# Mutating a minibinder against RatA

The target is the ribosome association toxin RatA from Spirochaetota, or possibly one domain of it. The binder is a 79-residue miniprotein.

Target sequence: MGFRKPALYLLLWLALSAAVWAQAQPTDPDGDFVFHYGRVAGAVLEDLLRRGEMLAAVNDLLVDAASGERRLAGYAEFHAVYDVPATTFLAVVLDFGHYADFMPWIAQSRLVNGLDDPYYQTTYYAGINFFGLKLGYGTIGESRLDYLENGSVGLRSRLVESLDNNLYEHYVSWYVEPVLVAGRSMTYVRYFNRPGIRNPGPGMLTLARLFANGNTRGQVDSMAREASRRQRNAAID

Starting binder sequence: MARIDSMSERYEILDDDELLVVDVSVSSDGSERTLVLIDFPDSDIVYIAEKRDDGDLQLLAAMQASDLTEETILEVVSR

A model of the two together, with the target as the first chain:
């Protein structure tokens, strides 16, 4: 009687974990990329158009067994439908050099090596930059563009170097799929983000847990908002 | 155009951290927004977040506590 709810919850977790695992390409043996592509099974596009959904938001402290290093392990996943063409949304995702113009929490962004399909290298300073206060981390990352079935596209990204040694890993992926909703060409987006922070400061776990949902949604919505802005500007011209 | 309508403070304990939390109601362009200011003991940094309709907190800004005024709160809202 007393464990019926936890047992049901555990069974749901196992089923979801297996489905997500089967859809995502795990890291290769060299640990190059972790990414989650594909439309989540059971996604209801009309509901996701009304409001995107957090699929996961986990933040935990751990101690790395090999080094004894204290770490904050983060994991967030989100999906939504946006009333913009998938080609327009993808163009915004690939506009790495201008992320600081429209993404919250990106103070600087720069494309380091050529914008050549399918391989990119970028530099970001991610964090808060207000009133002369900068809280965040600088990174060099690399990304690979994957052309998938049915006009869908994936972008998988990994940390190459943590400029201030604050990260031990970082994986990001975008899955962008053209969909038809109520007769209109729209975009299904699946966003995955897995940051790993070294030696987290006081209160950092609490902050991560407080803001994981809102900040994840805010980042994906900011991409969509920029895509909508570009679509409107093109229509006026 | 934006104005602060009310402020109320409380203490909370989350993940073994003691927090001072200030709920701020703001009128902006005919709509009401709810902000949450978060202050940790022994820190001079205040975090300013917005509580969305779904209850999620979206971080808007962080600043030194000495910079926190009604004017700087309203500046954060107006972005």
């Amino acid at each position: 009687m007393g464990f019926r709810k936890p047992a049901l919850y555990l069974l749901l977790w196992l089923a979801l974990s297996a489905a997500v695992w089967a859809q995502a390409q795990p890291t290769d043996p060299d640990g190059d990329f972790v990414f989650h592509y594909g439309r989540v099974a059971g996604a209801v596009l009309e509901d996701l158009l009304r409001r995107g959904e957090m699929l996961a938001a986990v933040n935990d402290l751990l101690v790395d067994a090999a080094s004894g290093e204290r770490r904050l392990a983060g994991y967030a996943e989100f999906h939504a439908v946006y009333d913009v063409p998938a080609t327009t949304f993808l163009a915004v995702v690939l506009d790495f050099g201008h992320y600081a113009d429209f993404m919250p929490w990106i103070a600087q962004s720069r494309l380091v090596n050529g914008l050549d399909d399918p391989y990119y290298q970028t530099t970001y300073y991610a964090g808060i930059n207000f009133f002369g206060l900068k809280l965040g981390y600088g990174t060099i990352g690399e990304s690979r563009l994957d052309y998938l079935e049915n006009g869908s596209v994936g972008l998988r990204s990994r940390l190459v170097e943590s400029l201030d040694n604050n990260l031990y890993e970082h994986y990001v992926s975008w899955y962008v799929e053209p969909v038809l909703v109520a007769g209109r060409s729209m975009t299904y987006v699946r966003y995955f983000n897995r940051p790993g922070i070294r030696n987290p400061g006081p209160g950092m776990l609490t902050l991560a847990r407080l803001f994981a949902n809102g900040n994840t949604r805010g980042q994906v919505d900011s991409m969509a908002r920029e895509a909508s802005r570009r679509q409107r500007n093109a229509a006026i011209d | 155009m934006a104005r602060i309508d009310s402020m109320s403070e409380r203490y909370e304990i989350l993940d073994d951290d003691e927090l001072l939390v200030v709920d701020v109601s703001v009128s902006s362009d005919g709509s009401e927004r709810t902000l949450v200011l978060i202050d940790f003991p022994d820190s001079d940094i205040v975090y300013i977040a917005e509580k969305r309709d779904d209850g999620d907190l979206q971080l808007l800004a962080a600043m030194q506590a000495s910079d926190l005024t009604e004017e700087t709160i309203l500046e954060v809202v107006s972005r």

The site on the target combines hydrophobic side chains (W105, F130, F131, L133, L207, L210, F211), polar ones (T206, N213, N215) and arginines (R51, R209, R217). All structures and binding changes here are computed, not measured. Each mutant is built on the incumbent, the best design so far, and compared with it. Mutations always refer to the binder.

## 1. I13D/D15E/D56E

Does the I13D/D15E/D56E mutant hold the target more tightly?

Prediction: Seemingly not; its grip loosens, and the starting design stays. Binder position 13 makes no lasting contact either way, and E15 keeps the salt bridge to target R209. In strand 5, E56 turns glancing contacts into salt bridges with target R51 and R217, while binder D54 loses some packing against R51. The contacts do not explain the decline.

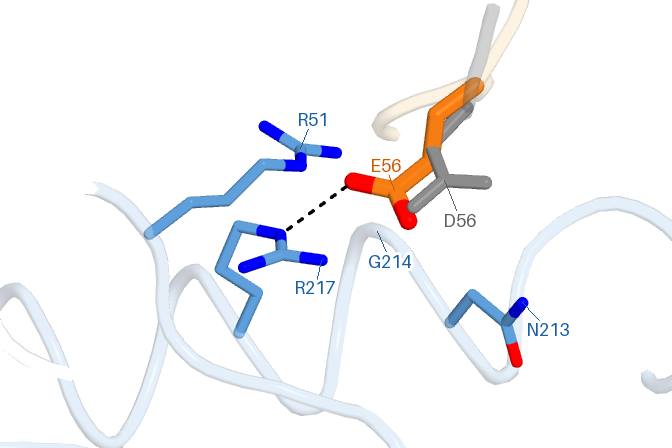
D56E beside target R51, N213, G214 and R217, with the old side chain gray, the new one orange and target residues blue. In every panel, a dashed line is a polar contact in that particular model; the text follows the consensus of the predictions, so the two can differ.

## 2. D56E/L59G/M63V

If you tried D56E/L59G/M63V, what would you anticipate for binding?

Prediction: Essentially no change, so the incumbent stays. All three positions lie in strand 5. E56 again pairs with target R51 and R217. Glycine gives up leucine's packing against target W105 and F211, but its backbone hydrogen-bonds to W105 as well as N215. Position 63 shifts from target F131 to F130. Gains and losses may cancel.

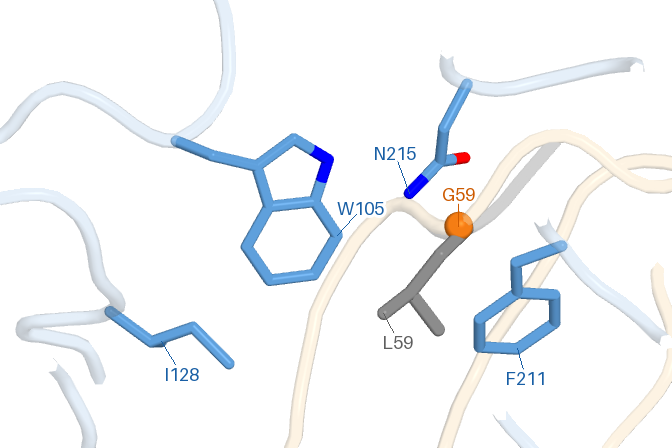
L59G with target W105, I128, F211 and N215.

## 3. L14E/D54Y/L59G

Is there any binding benefit from L14E/D54Y/L59G?

Prediction: None; the set is a liability and is dropped. In strand 1, E14 keeps its backbone hydrogen bond to target T206 but loses the hydrophobic contact with L210. Y54 rests against target R51 without aspartate's salt bridge, and G59 again leaves target W105 and F211. Lost nonpolar packing is a plausible cause, though no mutation is isolated.

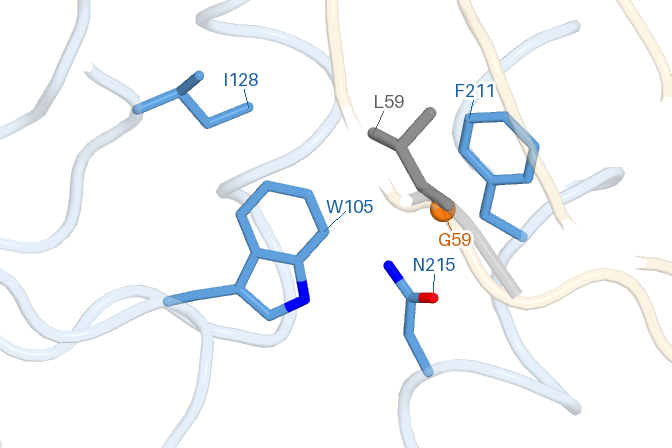
L59G amid target W105, I128, F211 and N215.

## 4. R52N

Does R52N strengthen binding to the target?

Prediction: Yes, it strengthens binding, and this mutant becomes the incumbent. Binder R52, in strand 4, has no stable target contact, and asparagine only grazes target R217. So small a contact explains little. The benefit may come from removing a positive charge near the target's arginines.

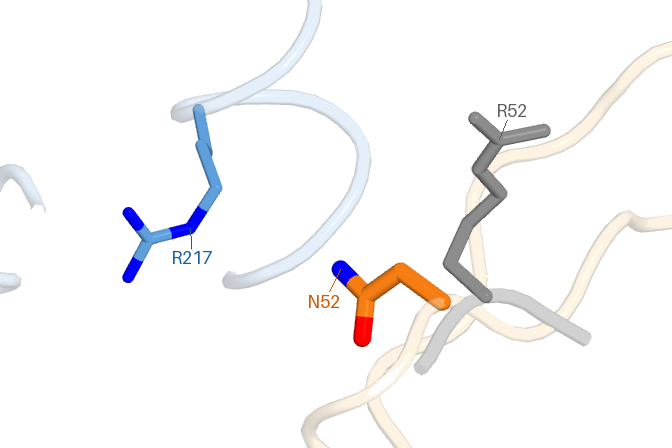
R52N near target R217.

## 5. D17E/Y47L/V76I

Should D17E/Y47L/V76I be considered a gain-of-binding mutant?

Prediction: No, it loses binding and is discarded. Position 17 trades its hydrogen bond with target T206 for one to the G203 backbone. In strand 4, position 47 keeps target L207 but exchanges A7 for L10 and F211, while helix position 76 moves from target F130 to F131. Binder L14, D15 and L19 also lose packing along the target's T206–L210 stretch, which may outweigh the new contacts.

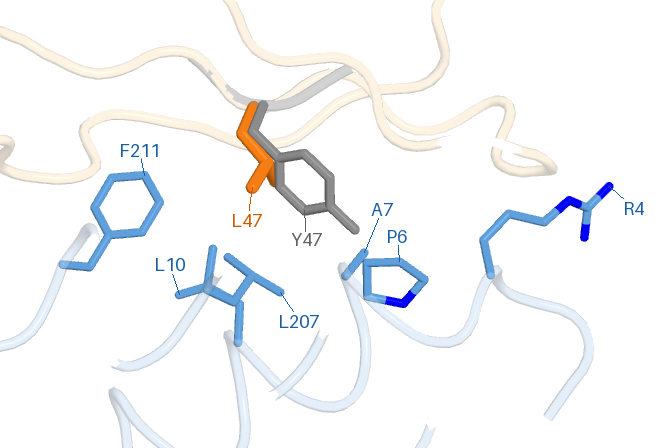
Y47L with target A7, L10, L207 and F211.

## 6. Q64N

Is Q64N an improvement on the incumbent?

Prediction: No, the two are roughly equal, and Q64 stays. Either amide at this strand 5 position only brushes target L133, so shortening the side chain probably has little to disturb.

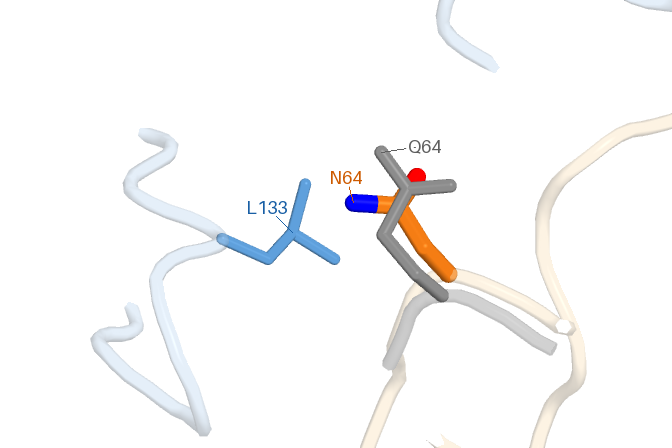
Q64N next to target L133.

## 7. D17L

Does the D17L mutant hold the target more tightly?

Prediction: Seemingly yes, and it becomes the incumbent, carrying R52N with it. In strand 2, aspartate hydrogen-bonds to target T206, whereas leucine only skims T206 and G203. Binder D15 takes up a hydrogen bond to T206, although it loses some packing and binder L14 loses its backbone bond to that threonine. The contacts do not clearly show a gain; perhaps an uncharged side chain is cheaper to shield from water here.

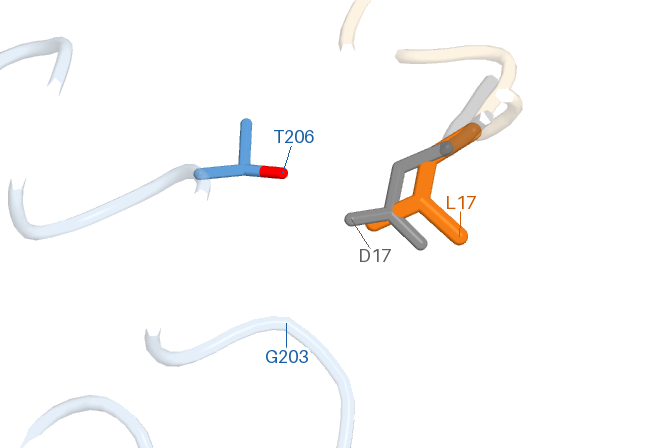
D17L beside target G203 and T206.

## 8. D54N/L57A/R79E

What would you expect D54N/L57A/R79E to do to binding?

Prediction: A large decline, so the incumbent stays. Neutral N54 still touches target R51 but cannot keep aspartate's salt bridges to R51 and R217. A57 still meets target F211, with far less hydrophobic surface to offer. At the C-terminus, E79 loses the contact that arginine makes with target F130. Any of these could contribute.

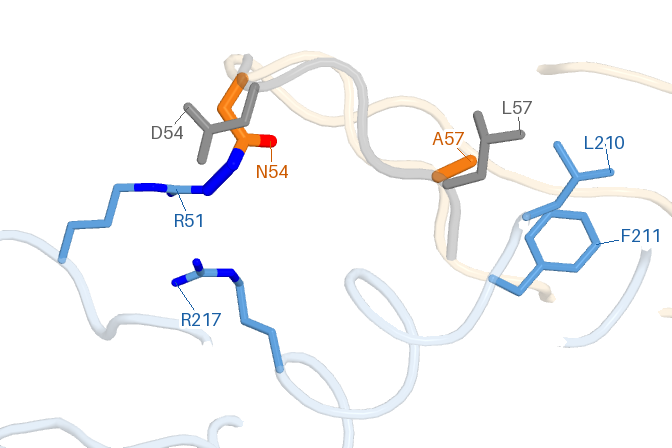
L57A and D54N with target R51, L210, F211 and R217.

## 9. D15E

Does D15E bring any binding benefit?

Prediction: None; it is a liability, and D15 stays. This loop aspartate both hydrogen-bonds to target T206 and forms a salt bridge with R209. Glutamate keeps the bridge but merely leans on T206, suggesting that the shorter acid better serves both partners. D15E is also part of mutant 1 and may contribute to its predicted decline.

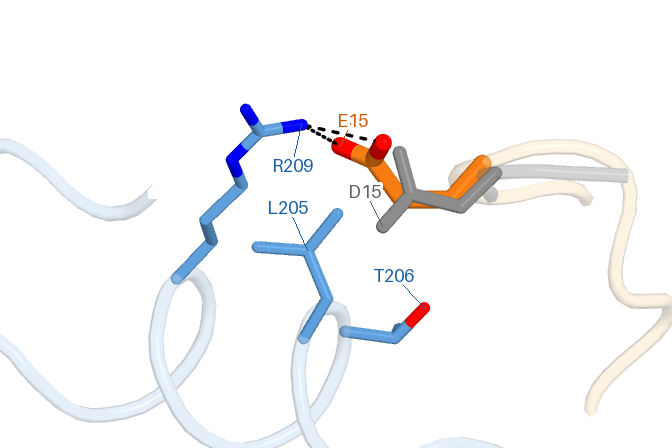
D15E with target L205, T206 and R209.

## 10. S43W/L59V/T72I

Does S43W/L59V/T72I strengthen binding?

Prediction: No, binding gets much weaker, and the mutant is dropped. In a loop where serine makes no lasting contact, W43 reaches target P6, P202 and G203. V59 keeps target W105, F211 and N215 and adds the target's L14, while I72 stays against target F131. However, binder F40, I45 and A49 lose contact with target T206, L133 and F211, respectively. The new contacts may come at the expense of the existing fit.

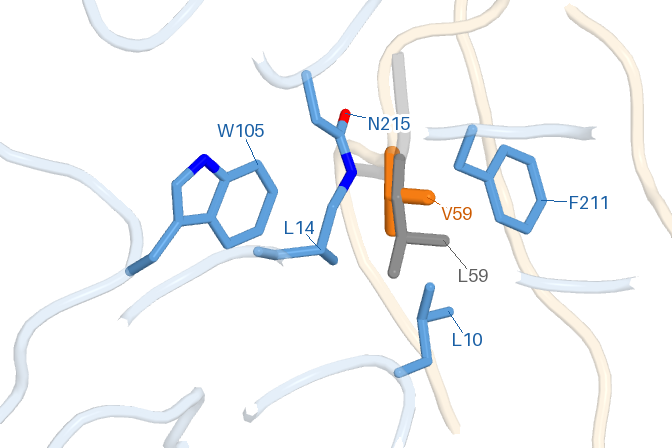
L59V among target L10, L14, W105, F211 and N215.

## 11. M63I

Should M63I count as a gain-of-binding mutation?

Prediction: No, it is neutral, and M63 stays. Methionine and isoleucine both lie against target F131 from strand 5. That ring appears to accept either a flexible or a branched aliphatic partner.

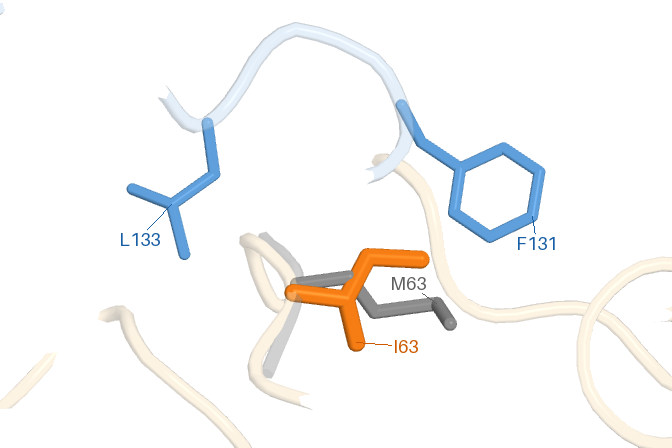
M63I beside target F131 and L133.

## 12. L59P

Does L59P improve on the incumbent?

Prediction: No, it is a step backward, and L59 stays. Proline still contacts target W105 and F211, but the backbone hydrogen bond to target N215 disappears. Proline has no amide hydrogen to donate and fits strands poorly. Glycine and valine both keep this bond, and glycine appears in a mutant predicted to be neutral, so the backbone here may matter more than side-chain size.

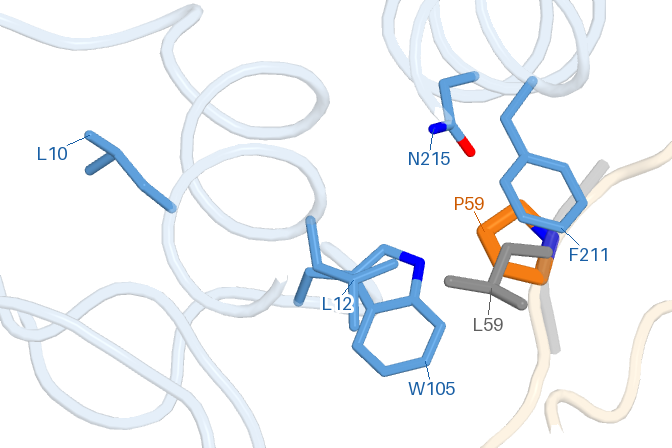
L59P with target L10, L12, W105, F211 and N215.

## 13. L60P

Does the L60P mutant grip the target more tightly?

Prediction: Seemingly not; its grip loosens, and L60 stays. Leucine has only a faint contact with target W105, and proline loses it, while binder D56 gains a salt bridge to target R217. These changes hardly explain the decline. Proline may instead distort strand 5 between binder L59 and A61, which both face the target.

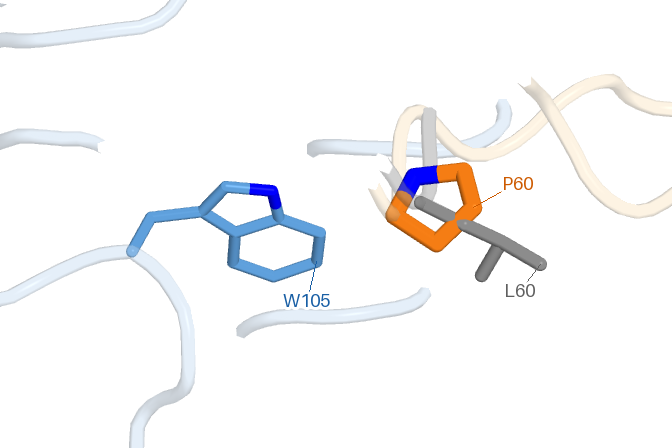
L60P near target W105.

## 14. L17Q/S43W/M63W

If you tried L17Q/S43W/M63W, how would binding respond?

Prediction: A large decline, and nothing is carried forward. Q17, like leucine, only skirts target G203 and T206. W43 spreads over target R4, P6, P202, G203 and L207 and forms a backbone hydrogen bond with R4. W63 stays on target F131, but binder I45, A61 and T72 lose target L133, F130 and F131, respectively. Added bulk may unseat the binder from this patch, although neither tryptophan is tried alone.

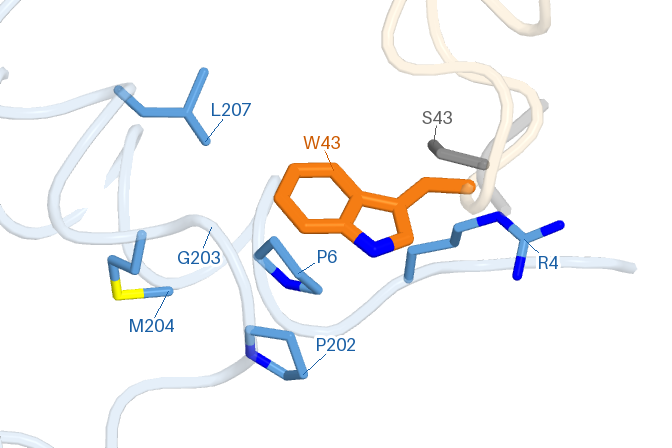
S43W with target R4, P6, P202, G203 and L207.

## 15. A49P

Is any binding benefit gained from A49P?

Prediction: None; it is a severe liability, and A49 stays. Proline touches target F211 just as alanine does, but binder I38, on the neighboring strand, loses that ring. New contacts from binder D54, D56 and Q58 do not compensate. Proline in strand 4 probably disturbs the sheet that cradles target F211.

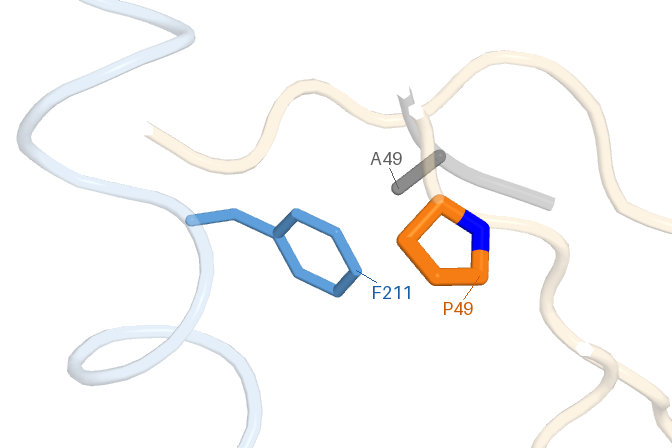
A49P against target F211.

## 16. D56A

Does D56A strengthen binding?

Prediction: No, binding gets weaker, and D56 stays. In the incumbent, this aspartate sits against target N213 and hydrogen-bonds to it. Alanine cannot make that bond and only brushes target N213 and G214. It also removes a negative charge near target R217, so the position seems to favor a side chain capable of polar interactions.

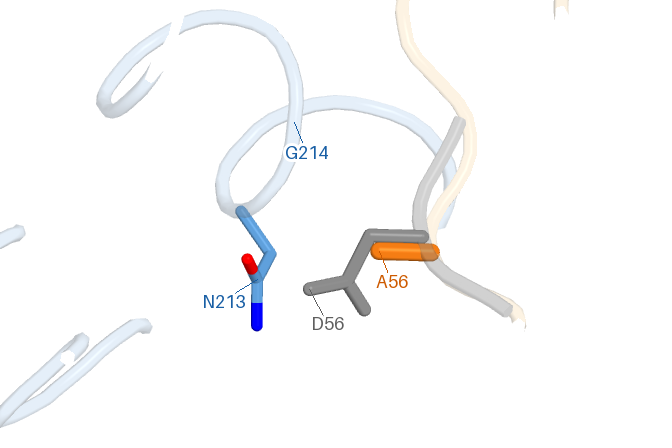
D56A beside target N213 and G214.

## 17. F40I

Should F40I be considered a gain-of-binding mutation?

Prediction: No, it is neutral, and F40 stays. The loop phenylalanine covers target G203, T206 and L207, whereas isoleucine retains only L207. That hydrophobic contact may be the useful part, with the ring's wider reach adding little.

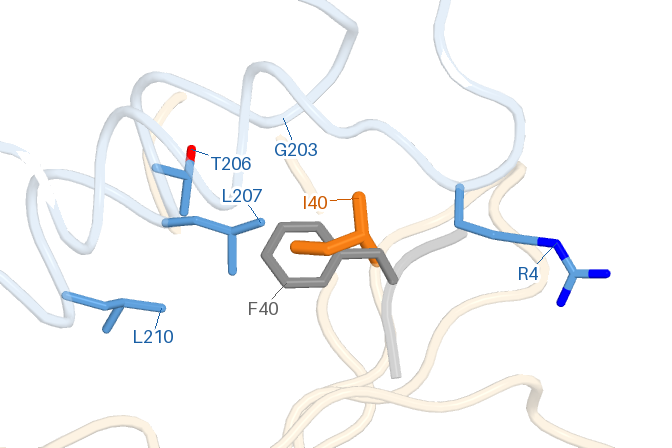
F40I with target G203, T206, L207 and L210.

## 18. I13D/D54Y/D56E

Is I13D/D54Y/D56E an improvement on the incumbent?

Prediction: Yes, and it becomes the new incumbent. Position 13 remains out of contact. Y54 replaces aspartate's salt bridges with packing against target R51 and R217, where an aromatic ring can suit the flat guanidinium groups. E56 gives up the hydrogen bond to target N213 but stays against it and forms a salt bridge with R217. The pair may divide the work, although no mutation is isolated. Each also occurs in an earlier mutant predicted to bind more weakly, so context matters.

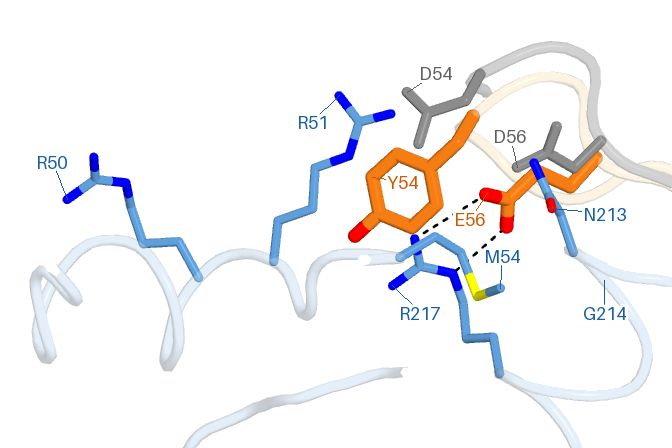
D56E and D54Y with target R51, N213, G214 and R217.

## The best design

The best design overall carries I13D/D17L/R52N/D54Y/D56E. It is predicted to bind far better than the starting design, and its interface is modelled with confidence.

Final binder sequence: MARIDSMSERYEDLDDLELLVVDVSVSSDGSERTLVLIDFPDSDIVYIAEKNDYGELQLLAAMQASDLTEETILEVVSR

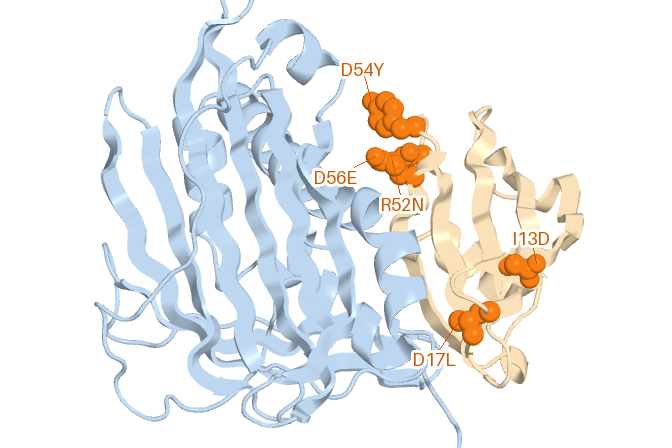
The whole final complex, with the target pale blue, the binder pale orange and side chains that differ from the start as orange spheres.

## What this target wants

The predictions favor an intact sheet presenting hydrophobic side chains. Binder I38, A49, L57 and L59 surround target F211, with L59 also meeting W105 and hydrogen-bonding through its backbone to N215. Binder L14 covers target L210, F40 and Y47 cover L207, and I45 meets L133. Binder A61, M63, T72, E75, V76 and R79 line target F130 and F131. Isoleucine serves about equally well at binder positions 40 and 63.

Around this core, the predictions favor aspartate at binder position 15 for target T206 and R209, leucine over aspartate at 17, and asparagine over arginine at 52. Near target R51, N213 and R217, they favor an acid at binder position 56, with E56 and Y54 appearing together in the best design.

They disfavor proline at binder positions 49, 59 and 60, glutamate at 15 and alanine at 56. Tryptophan at 43 and the D54N/L57A/R79E set also warrant caution, though the large predicted losses there come only from combined mutations.